Target, a peptidase A2 domain-containing protein from Popillia japonica: MFGGMPRGRSPPVGAALNTIEATETPAIKLLVHECINLALIDTGASRTLVRSKWITGPTTSIPAMQLRLAAGNQTIRTDQQGTLDARTTTGVHFQCPAIPVEDLQADIILGVSWLIEQQDVIDLTRGCIHIGREQRQTIHFCR

Starting binder, a 113-residue nanobody: QVQLQESGGGLVQAGGSLRLSCAASGNIDALDAAGWYRQAPGKEREFVAAILENGETFYADSVKGRFTISRDNAKNTVYLQMNSLKPEDTAVYYCASLDYDYWGQGTQVTVSS

A model of the two together, with the target as the first chain:
Amino acid sequence: MFGGMPRGRSPPVGAALNTIEATETPAIKLLVHECINLALIDTGASRTLVRSKWITGPTTSIPAMQLRLAAGNQTIRTDQQGTLDARTTTGVHFQCPAIPVEDLQADIILGVSWLIEQQDVIDLTRGCIHIGREQRQTIHFCR
Amino acid sequence: QVQLQESGGGLVQAGGSLRLSCAASGNIDALDAAGWYRQAPGKEREFVAAILENGETFYADSVKGRFTISRDNAKNTVYLQMNSLKPEDTAVYYCASLDYDYWGQGTQVTVSS
């Protein structure tokens, strides 16, 4: 092989890289309480869900509801709501309503309500999300 | 392909200073948002410091006031200035790209009492 093929992104340990993106939920990193958290972008979730440890401040009661997530094919029942206080790697600070969940498969699952509030544009071709109402920022998916 | 290369580690007495460097080749955006992590033997890797694209910096409580993260965009390089080093700072230090989940191979820092 002349000059060798460039290696793509390193896959997880022991796995060959497969480029079928439709089988993985896009993800970005967010800072919460100065800690880096993985946030899944889940257009199949109506609300944002967060592991309970990352909720800032008190929760309030809401009408009981059942939430279905595309990520992990999970159903969550809840009657509590808190606030996610987060910062993107570009420095965009935001707060949004979030459902605390004890055993969530990711630190954060960003749902449709958050996408609408931020007026986001998901660019699957470039592997990124454009967020921010006034000064748009581009954040590349980490997966 | 992106490669991150740490340098500047070594052996130092408590109270001393070291400056770690992390240079990126390939993707010039790899260190637009970057961090330093460390792992001591038998412990999980832990966050040390981060610098975001807008220049904001964040530090673990254990290093605030002693460590400073900075970035030189022209050289595509991120630095960690470590002052007032303590034996508990002994670890392998890793540079990481925050957006692309790329990691360096690590540089050893050993602080003797």

The site combines the target's strand residues Lys29, Leu31, Arg87 and His140 with loop residues Glu34, Thr89 and Thr90. The binder initially meets it mainly through CDR2 and CDR3. Numbering is sequential along each chain, not by an antibody scheme.

All structures and binding outcomes here come from a prediction model, not from measurement. Each design makes replacements in the reference, the best binder up to that point.

## Design 1

Tyr102→Gly removes a CDR3 ring that has no steady contact with the target. The variant is predicted to perform worse than the reference, and the model cannot place it reliably. No lost contact explains this, though glycine may loosen the loop.

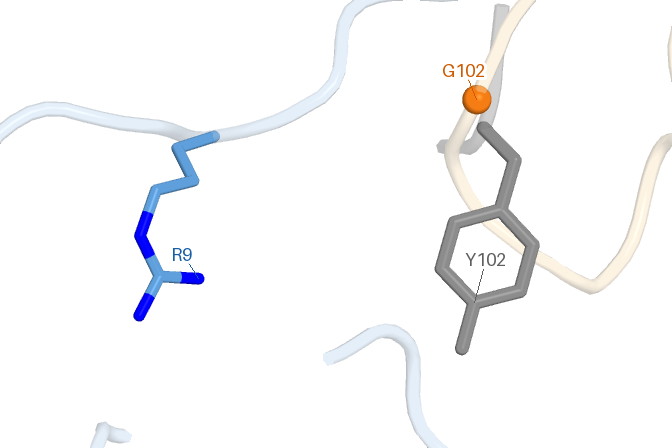
Tyr102→Gly near target Arg9, with the old side chain gray, the new one orange and target residues blue. Dashes in these pictures mark polar contacts in a single prediction; the description keeps to bonds found in a majority of the models.

## Design 2

Leu52→Ile + Asn54→Leu + Leu98→Met spans two loops. In CDR2, Leu52 rests against target Leu31 and Thr89, and Asn54 against Thr90. CDR3's Leu98 only grazes target Lys29, Ile36 and Thr89.

The predicted effect on binding is unfavorable, and no dependable pose emerges. Altered branching at 52 or lost polarity at 54 could disturb the fit around the threonines, but the three replacements cannot be separated.

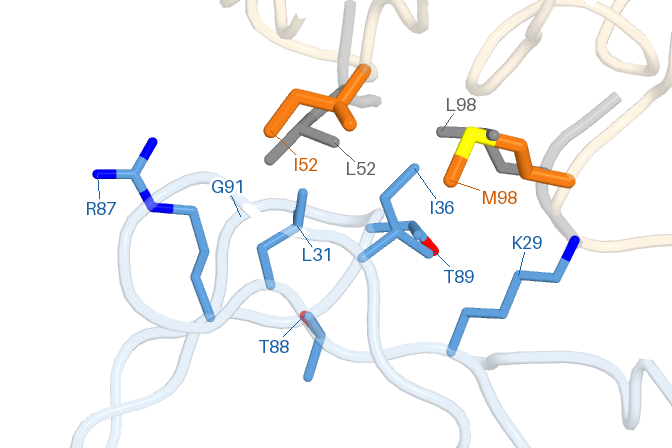
Leu52→Ile and Leu98→Met, with target residues including Lys29, Leu31, Ile36 and Thr89.

## Design 3

In Phe58→Val + Asp99→Tyr + Tyr100→Phe, CDR2's Phe58 starts against target Leu31, Glu34 and Arg87. In CDR3, Asp99 hydrogen-bonds to target Thr89, while Tyr100 stacks against His140 and hydrogen-bonds to it.

Computed affinity comes out behind the reference, with the binder's position uncertain. Shrinking a broad packing surface while changing two hydrogen-bonding side chains plausibly removes too much support.

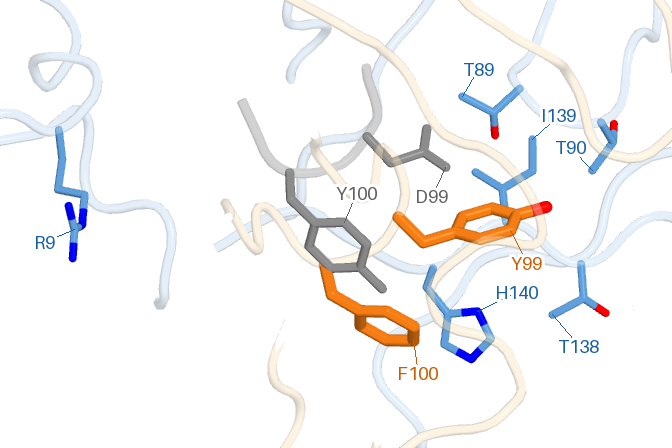
Asp99→Tyr and Tyr100→Phe, with target residues including Thr89, Thr90 and His140.

## Design 4

Phe58→Gln + Leu98→Pro + Tyr102→Lys replaces the ring lying on target Leu31, Glu34 and Arg87, the lightly engaged Leu98, and the unengaged Tyr102.

The model expects binding to fall and finds no convincing arrangement. Proline removes a backbone NH and constrains CDR3, but the other replacements could equally be responsible.

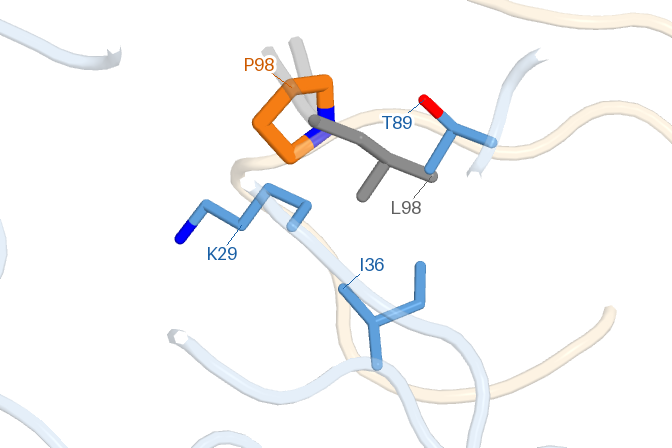
Leu98→Pro with target Lys29, Ile36 and Thr89.

## Design 5

Asp32→Asn neutralizes a CDR1 residue with no consistent target contact. The variant is predicted to perform on a par with the reference, which stays unchanged. Asn32 finds no partner either, so the charge here seems to matter little in this pose.

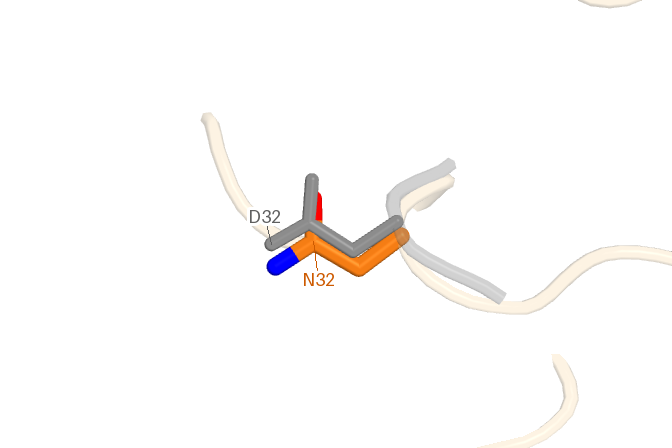
Asp32→Asn, with no target residue close enough to be drawn.

## Design 6

Asp29→Phe + Asp32→Asn + Glu56→Gln removes three negative charges. Neither CDR1 aspartate holds a steady contact, while CDR2's Glu56 forms a salt bridge with target Arg87.

The predicted effect is strongly favorable, and this becomes the reference. Phe29 packs against target His140, Gln56 hydrogen-bonds to Arg87, and Asn32 remains free. The pose shifts, bringing binder Phe47, Ala50 and Phe58 onto target Phe2. Lost are the binder's Phe58 contact with Leu31, its Lys64 salt bridge with Glu34 and its Tyr100 hydrogen bond to His140.

The new nonpolar packing probably outweighs those losses. Since Asp32→Asn alone was neutral, the other two replacements are the likelier contributors, in unknown shares.

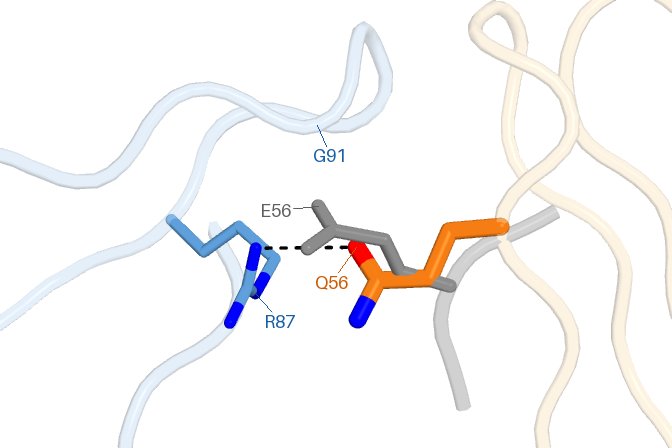
Glu56→Gln with target Arg87 and Gly91.

## Design 7

Gln56→Arg replaces the amide that hydrogen-bonds to target Arg87. Predicted affinity comes out far behind the reference, and the complex no longer settles into a reliable pose. The likely cause is a bulky positive group facing another arginine, where glutamate and glutamine could both accept a hydrogen bond.

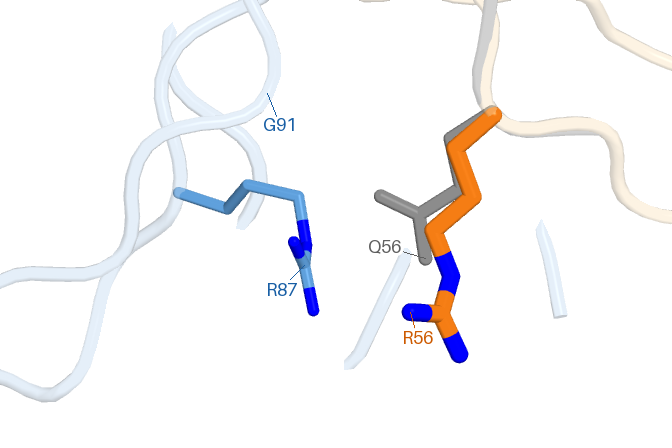
Gln56→Arg laid onto the earlier design's pose, with target Arg87 and Gly91.

## Design 8

Phe29→Gln exchanges the CDR1 ring on target His140 for a flexible amide. The model expects binding to fall.

Gln29 only brushes His140. The pose moves, with binder Leu52 and Phe58 gaining contact with target Arg87 while Phe47, Ala50 and Phe58 leave Phe2. This single replacement suggests that the ring on His140 also helps hold the orientation that reaches Phe2.

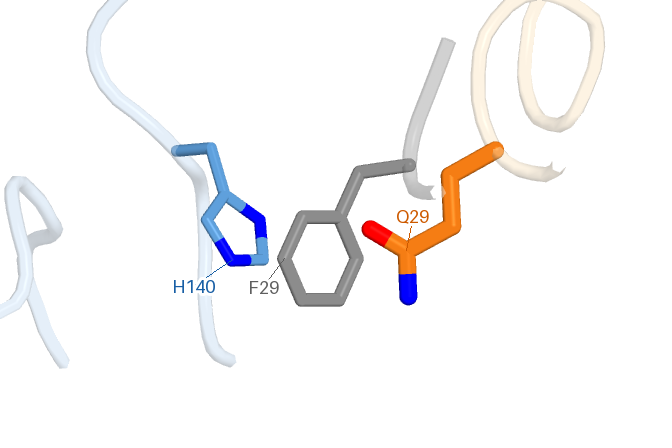
Phe29→Gln with target His140.

## Design 9

Phe29→Ser + Ala33→Asn + Asn54→His changes the binder residues lying against target His140, Thr89 and Thr90, respectively.

The variant is predicted to perform far worse than the reference and cannot be placed with confidence. Serine gives up the ring contact, and the larger residues at 33 and 54 may crowd the threonine loop.

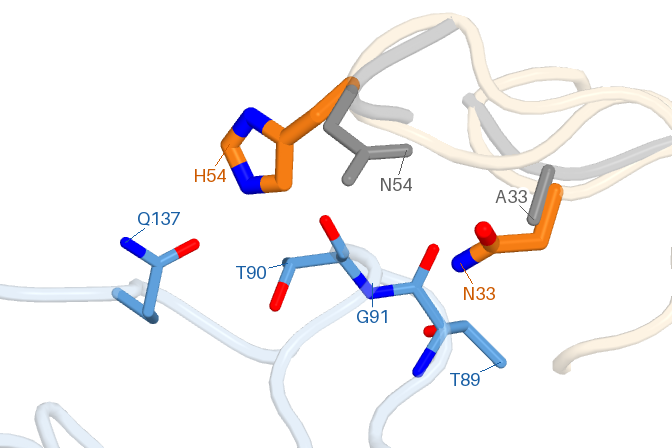
Asn54→His and Ala33→Asn laid onto the earlier design's pose, with target Thr89, Thr90, Gly91 and Gln137.

## Design 10

Leu52→His alters the CDR2 side chain resting on target Thr89. The predicted effect is strongly unfavorable, leaving no trustworthy pose. A rigid, polar ring probably fits poorly in a space that accommodates leucine's nonpolar branches.

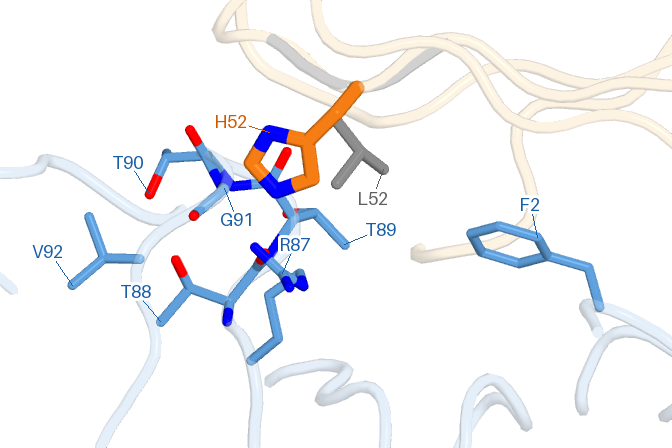
Leu52→His laid onto the earlier design's pose, with target residues including Phe2, Arg87 and Thr89.

## Design 11

Leu98→Ile moves the branch point of a CDR3 side chain that now touches target Phe2 and Ile36. Computed affinity comes out ahead, making this the reference.

Ile98 keeps both contacts and adds packing and a backbone hydrogen bond with target Lys29. With size and hydrophobicity essentially unchanged, shape is the likely explanation: branching nearer the backbone may seat the loop more closely.

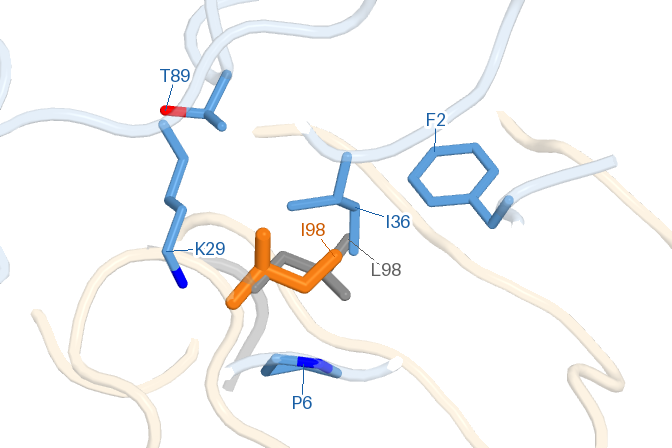
Leu98→Ile with target Phe2, Pro6, Lys29, Ile36 and Thr89.

## Design 12

Leu52→Ile + Ile98→Ala + Tyr100→Ser changes three packing residues. Leu52 meets target Leu31 and Thr89, Ile98 meets Phe2, Lys29 and Ile36, and Tyr100 meets His140.

The model expects binding to fall sharply and offers no firm pose. Trimming two CDR3 side chains probably leaves gaps. Leu52→Ile has again appeared only in combination, so its own effect is unresolved.

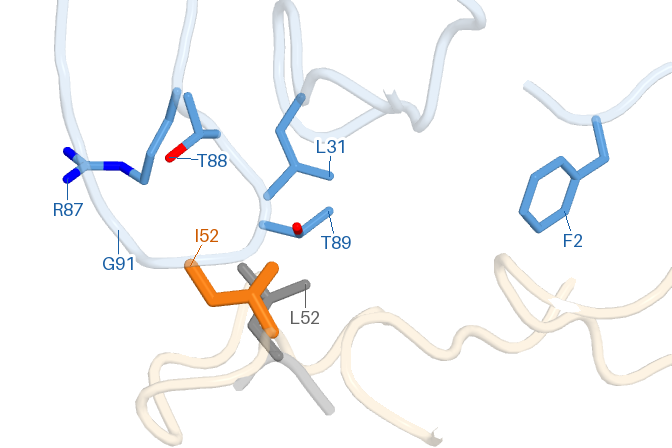
Leu52→Ile with target residues including Phe2, Leu31 and Thr89.

## Design 13

Asp99→Ser shortens the CDR3 residue that both packs against target Thr89 and hydrogen-bonds to it. The variant is predicted to perform far worse than the reference.

Ser99 makes only glancing contact with target Lys29, Thr89 and Cys142. As the pose shifts, framework Tyr37 loses target Met5 and Pro6, and framework Arg45 loses Met5. Serine apparently cannot reproduce the carboxylate's reach and bonding, which may position the binder well beyond this one contact.

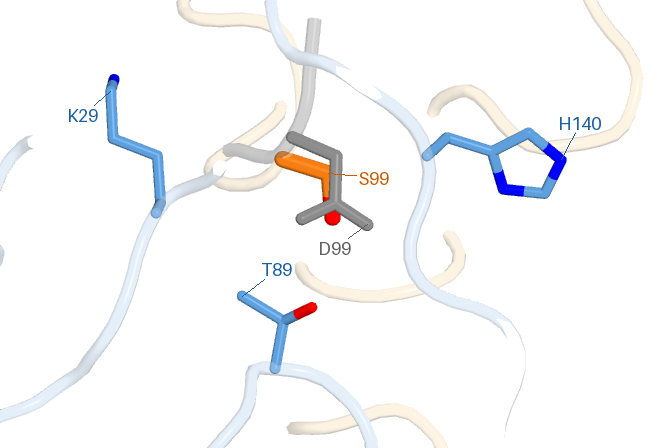
Asp99→Ser with target Lys29, Thr89 and His140.

## Design 14

Phe29→Asp + Phe58→His + Ile98→Leu restores two starting residues and changes a CDR2 ring. Beforehand, Phe29 covers target His140, Phe58 lies on Phe2 and Glu34, and Ile98 touches Phe2, Lys29 and Ile36.

The predicted effect is strongly unfavorable. Asp29 has no steady partner, His58 sits on target Leu31 and Arg87, and Leu98 keeps only Ile36. In the shifted pose, binder Phe47 reaches Glu34 and Leu52 reaches Arg87 and Gly91, but the framework contacts with Met5 and Pro6 disappear. The new contacts seem a poor exchange for the packing lost on His140 and the target's N-terminal loop.

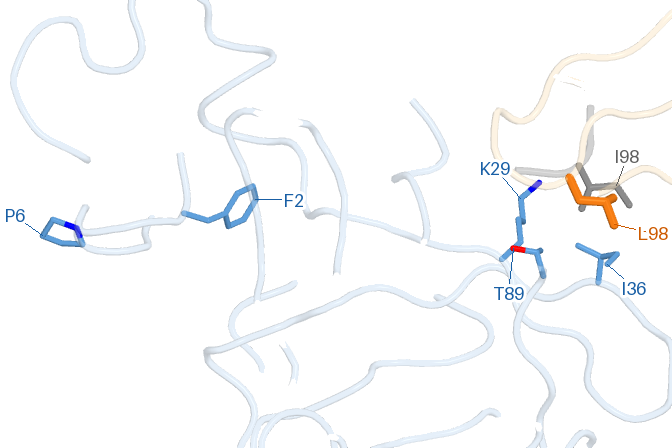
Ile98→Leu with target Phe2, Pro6, Lys29, Ile36 and Thr89.

## Design 15

Gln56→Ala + Ile98→Phe removes the amide bonded to target Arg87 and enlarges the side chain against Phe2, Lys29 and Ile36. Predicted affinity comes out far behind the reference.

Ala56 has no lasting contact, and Phe98 retains only Ile36. The binder shifts: Phe58 gains target Leu31, while Phe29 leaves His140, Phe47 leaves Met1 and Ala50 leaves Phe2. The lost hydrogen bond, an oversized ring, or both could be displacing it.

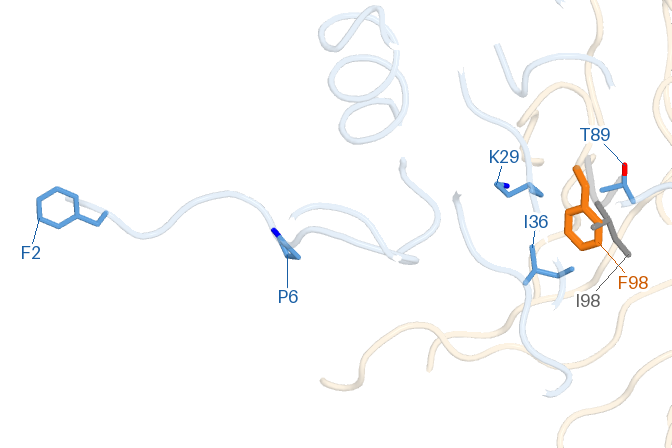
Ile98→Phe with target Phe2, Pro6, Lys29, Ile36 and Thr89.

## Design 16

Glu53→Gly + Tyr102→Gly removes two side chains. CDR2's Glu53 lies against target Thr90 and shares a backbone-to-backbone hydrogen bond with Thr89, while Tyr102 has no steady contact.

The model expects binding to rise, and this becomes the reference. Gly53 keeps the backbone bond, and Gly102 grazes target Pro6. Binder Asn32 now packs against Thr89 and Thr90 and hydrogen-bonds to the backbone of Thr138. Leu52 loses Thr89, and Ile98 loses its backbone bond to Lys29.

Removing Glu53's side chain may make room for Asn32. Tyr102→Gly alone was predicted to hurt the starting binder, but the background has changed, so neither replacement can take sole credit.

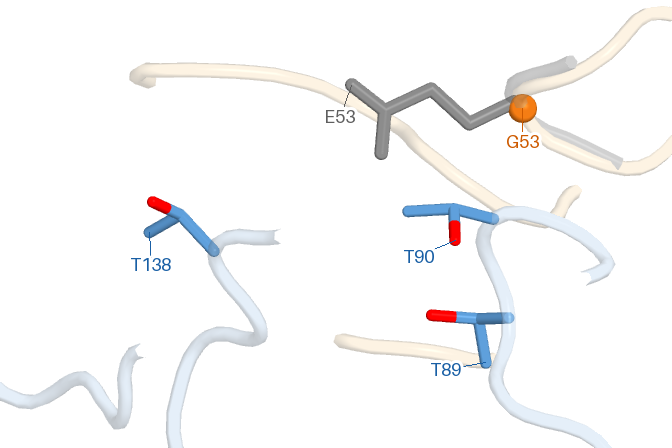
Glu53→Gly with target Thr89, Thr90 and Thr138.

## What the predictions favor

Design 16 is the best overall, with a confidently modelled interface and predicted binding far better than at the start. It carries Asp29→Phe + Asp32→Asn + Glu53→Gly + Glu56→Gln + Leu98→Ile + Tyr102→Gly.

Final sequence: QVQLQESGGGLVQAGGSLRLSCAASGNIFALNAAGWYRQAPGKEREFVAAILGNGQTFYADSVKGRFTISRDNAKNTVYLQMNSLKPEDTAVYYCASIDYDGWGQGTQVTVSS

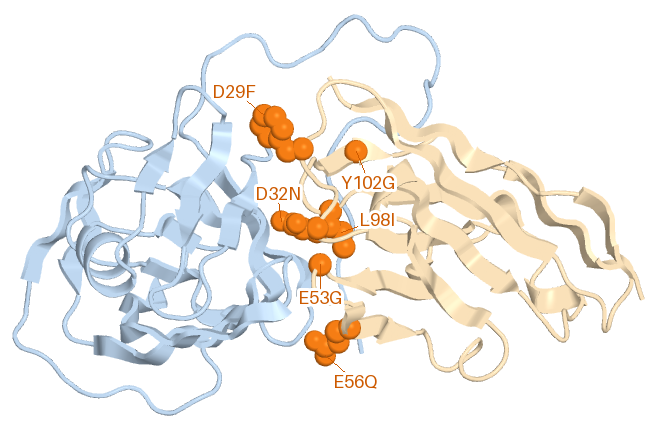
The final complex, with the target pale blue, the binder pale orange and side chains that differ from the start as orange spheres.

Around target Thr89 and Thr90, the predictions favor a close fit with hydrogen bonds: binder Asp99, the backbones of Gly53 and Asn54, and compact neighbors Asn32 and Ala33. Leucine suits position 52, beside target Leu31 and Gly91. Target His140 is best served by aromatic packing from binder Phe29 and Tyr100, and target Arg87 by a hydrogen-bond acceptor such as Gln56.

The target's N-terminal loop supplies a largely nonpolar surface. Its Phe2 meets binder Phe47, Ala50, Phe58 and Ile98, and isoleucine is preferred to leucine at 98. Framework Tyr37 and Trp103 cover target Met5 and Pro6. Binder Asp101 bonds to the backbone of Arg7 and Gly8 and forms a salt bridge with target Lys29.

The clearest replacements to avoid, each predicted to weaken binding alone, are arginine at binder position 56, histidine at 52, serine at 99 and glutamine at 29. Evidence against the other substitutions at 33, 54, 58, 98 and 100 comes only from combinations. Overall, the predictions favor a pose that holds the threonine loop, His140 and the N-terminal loop together.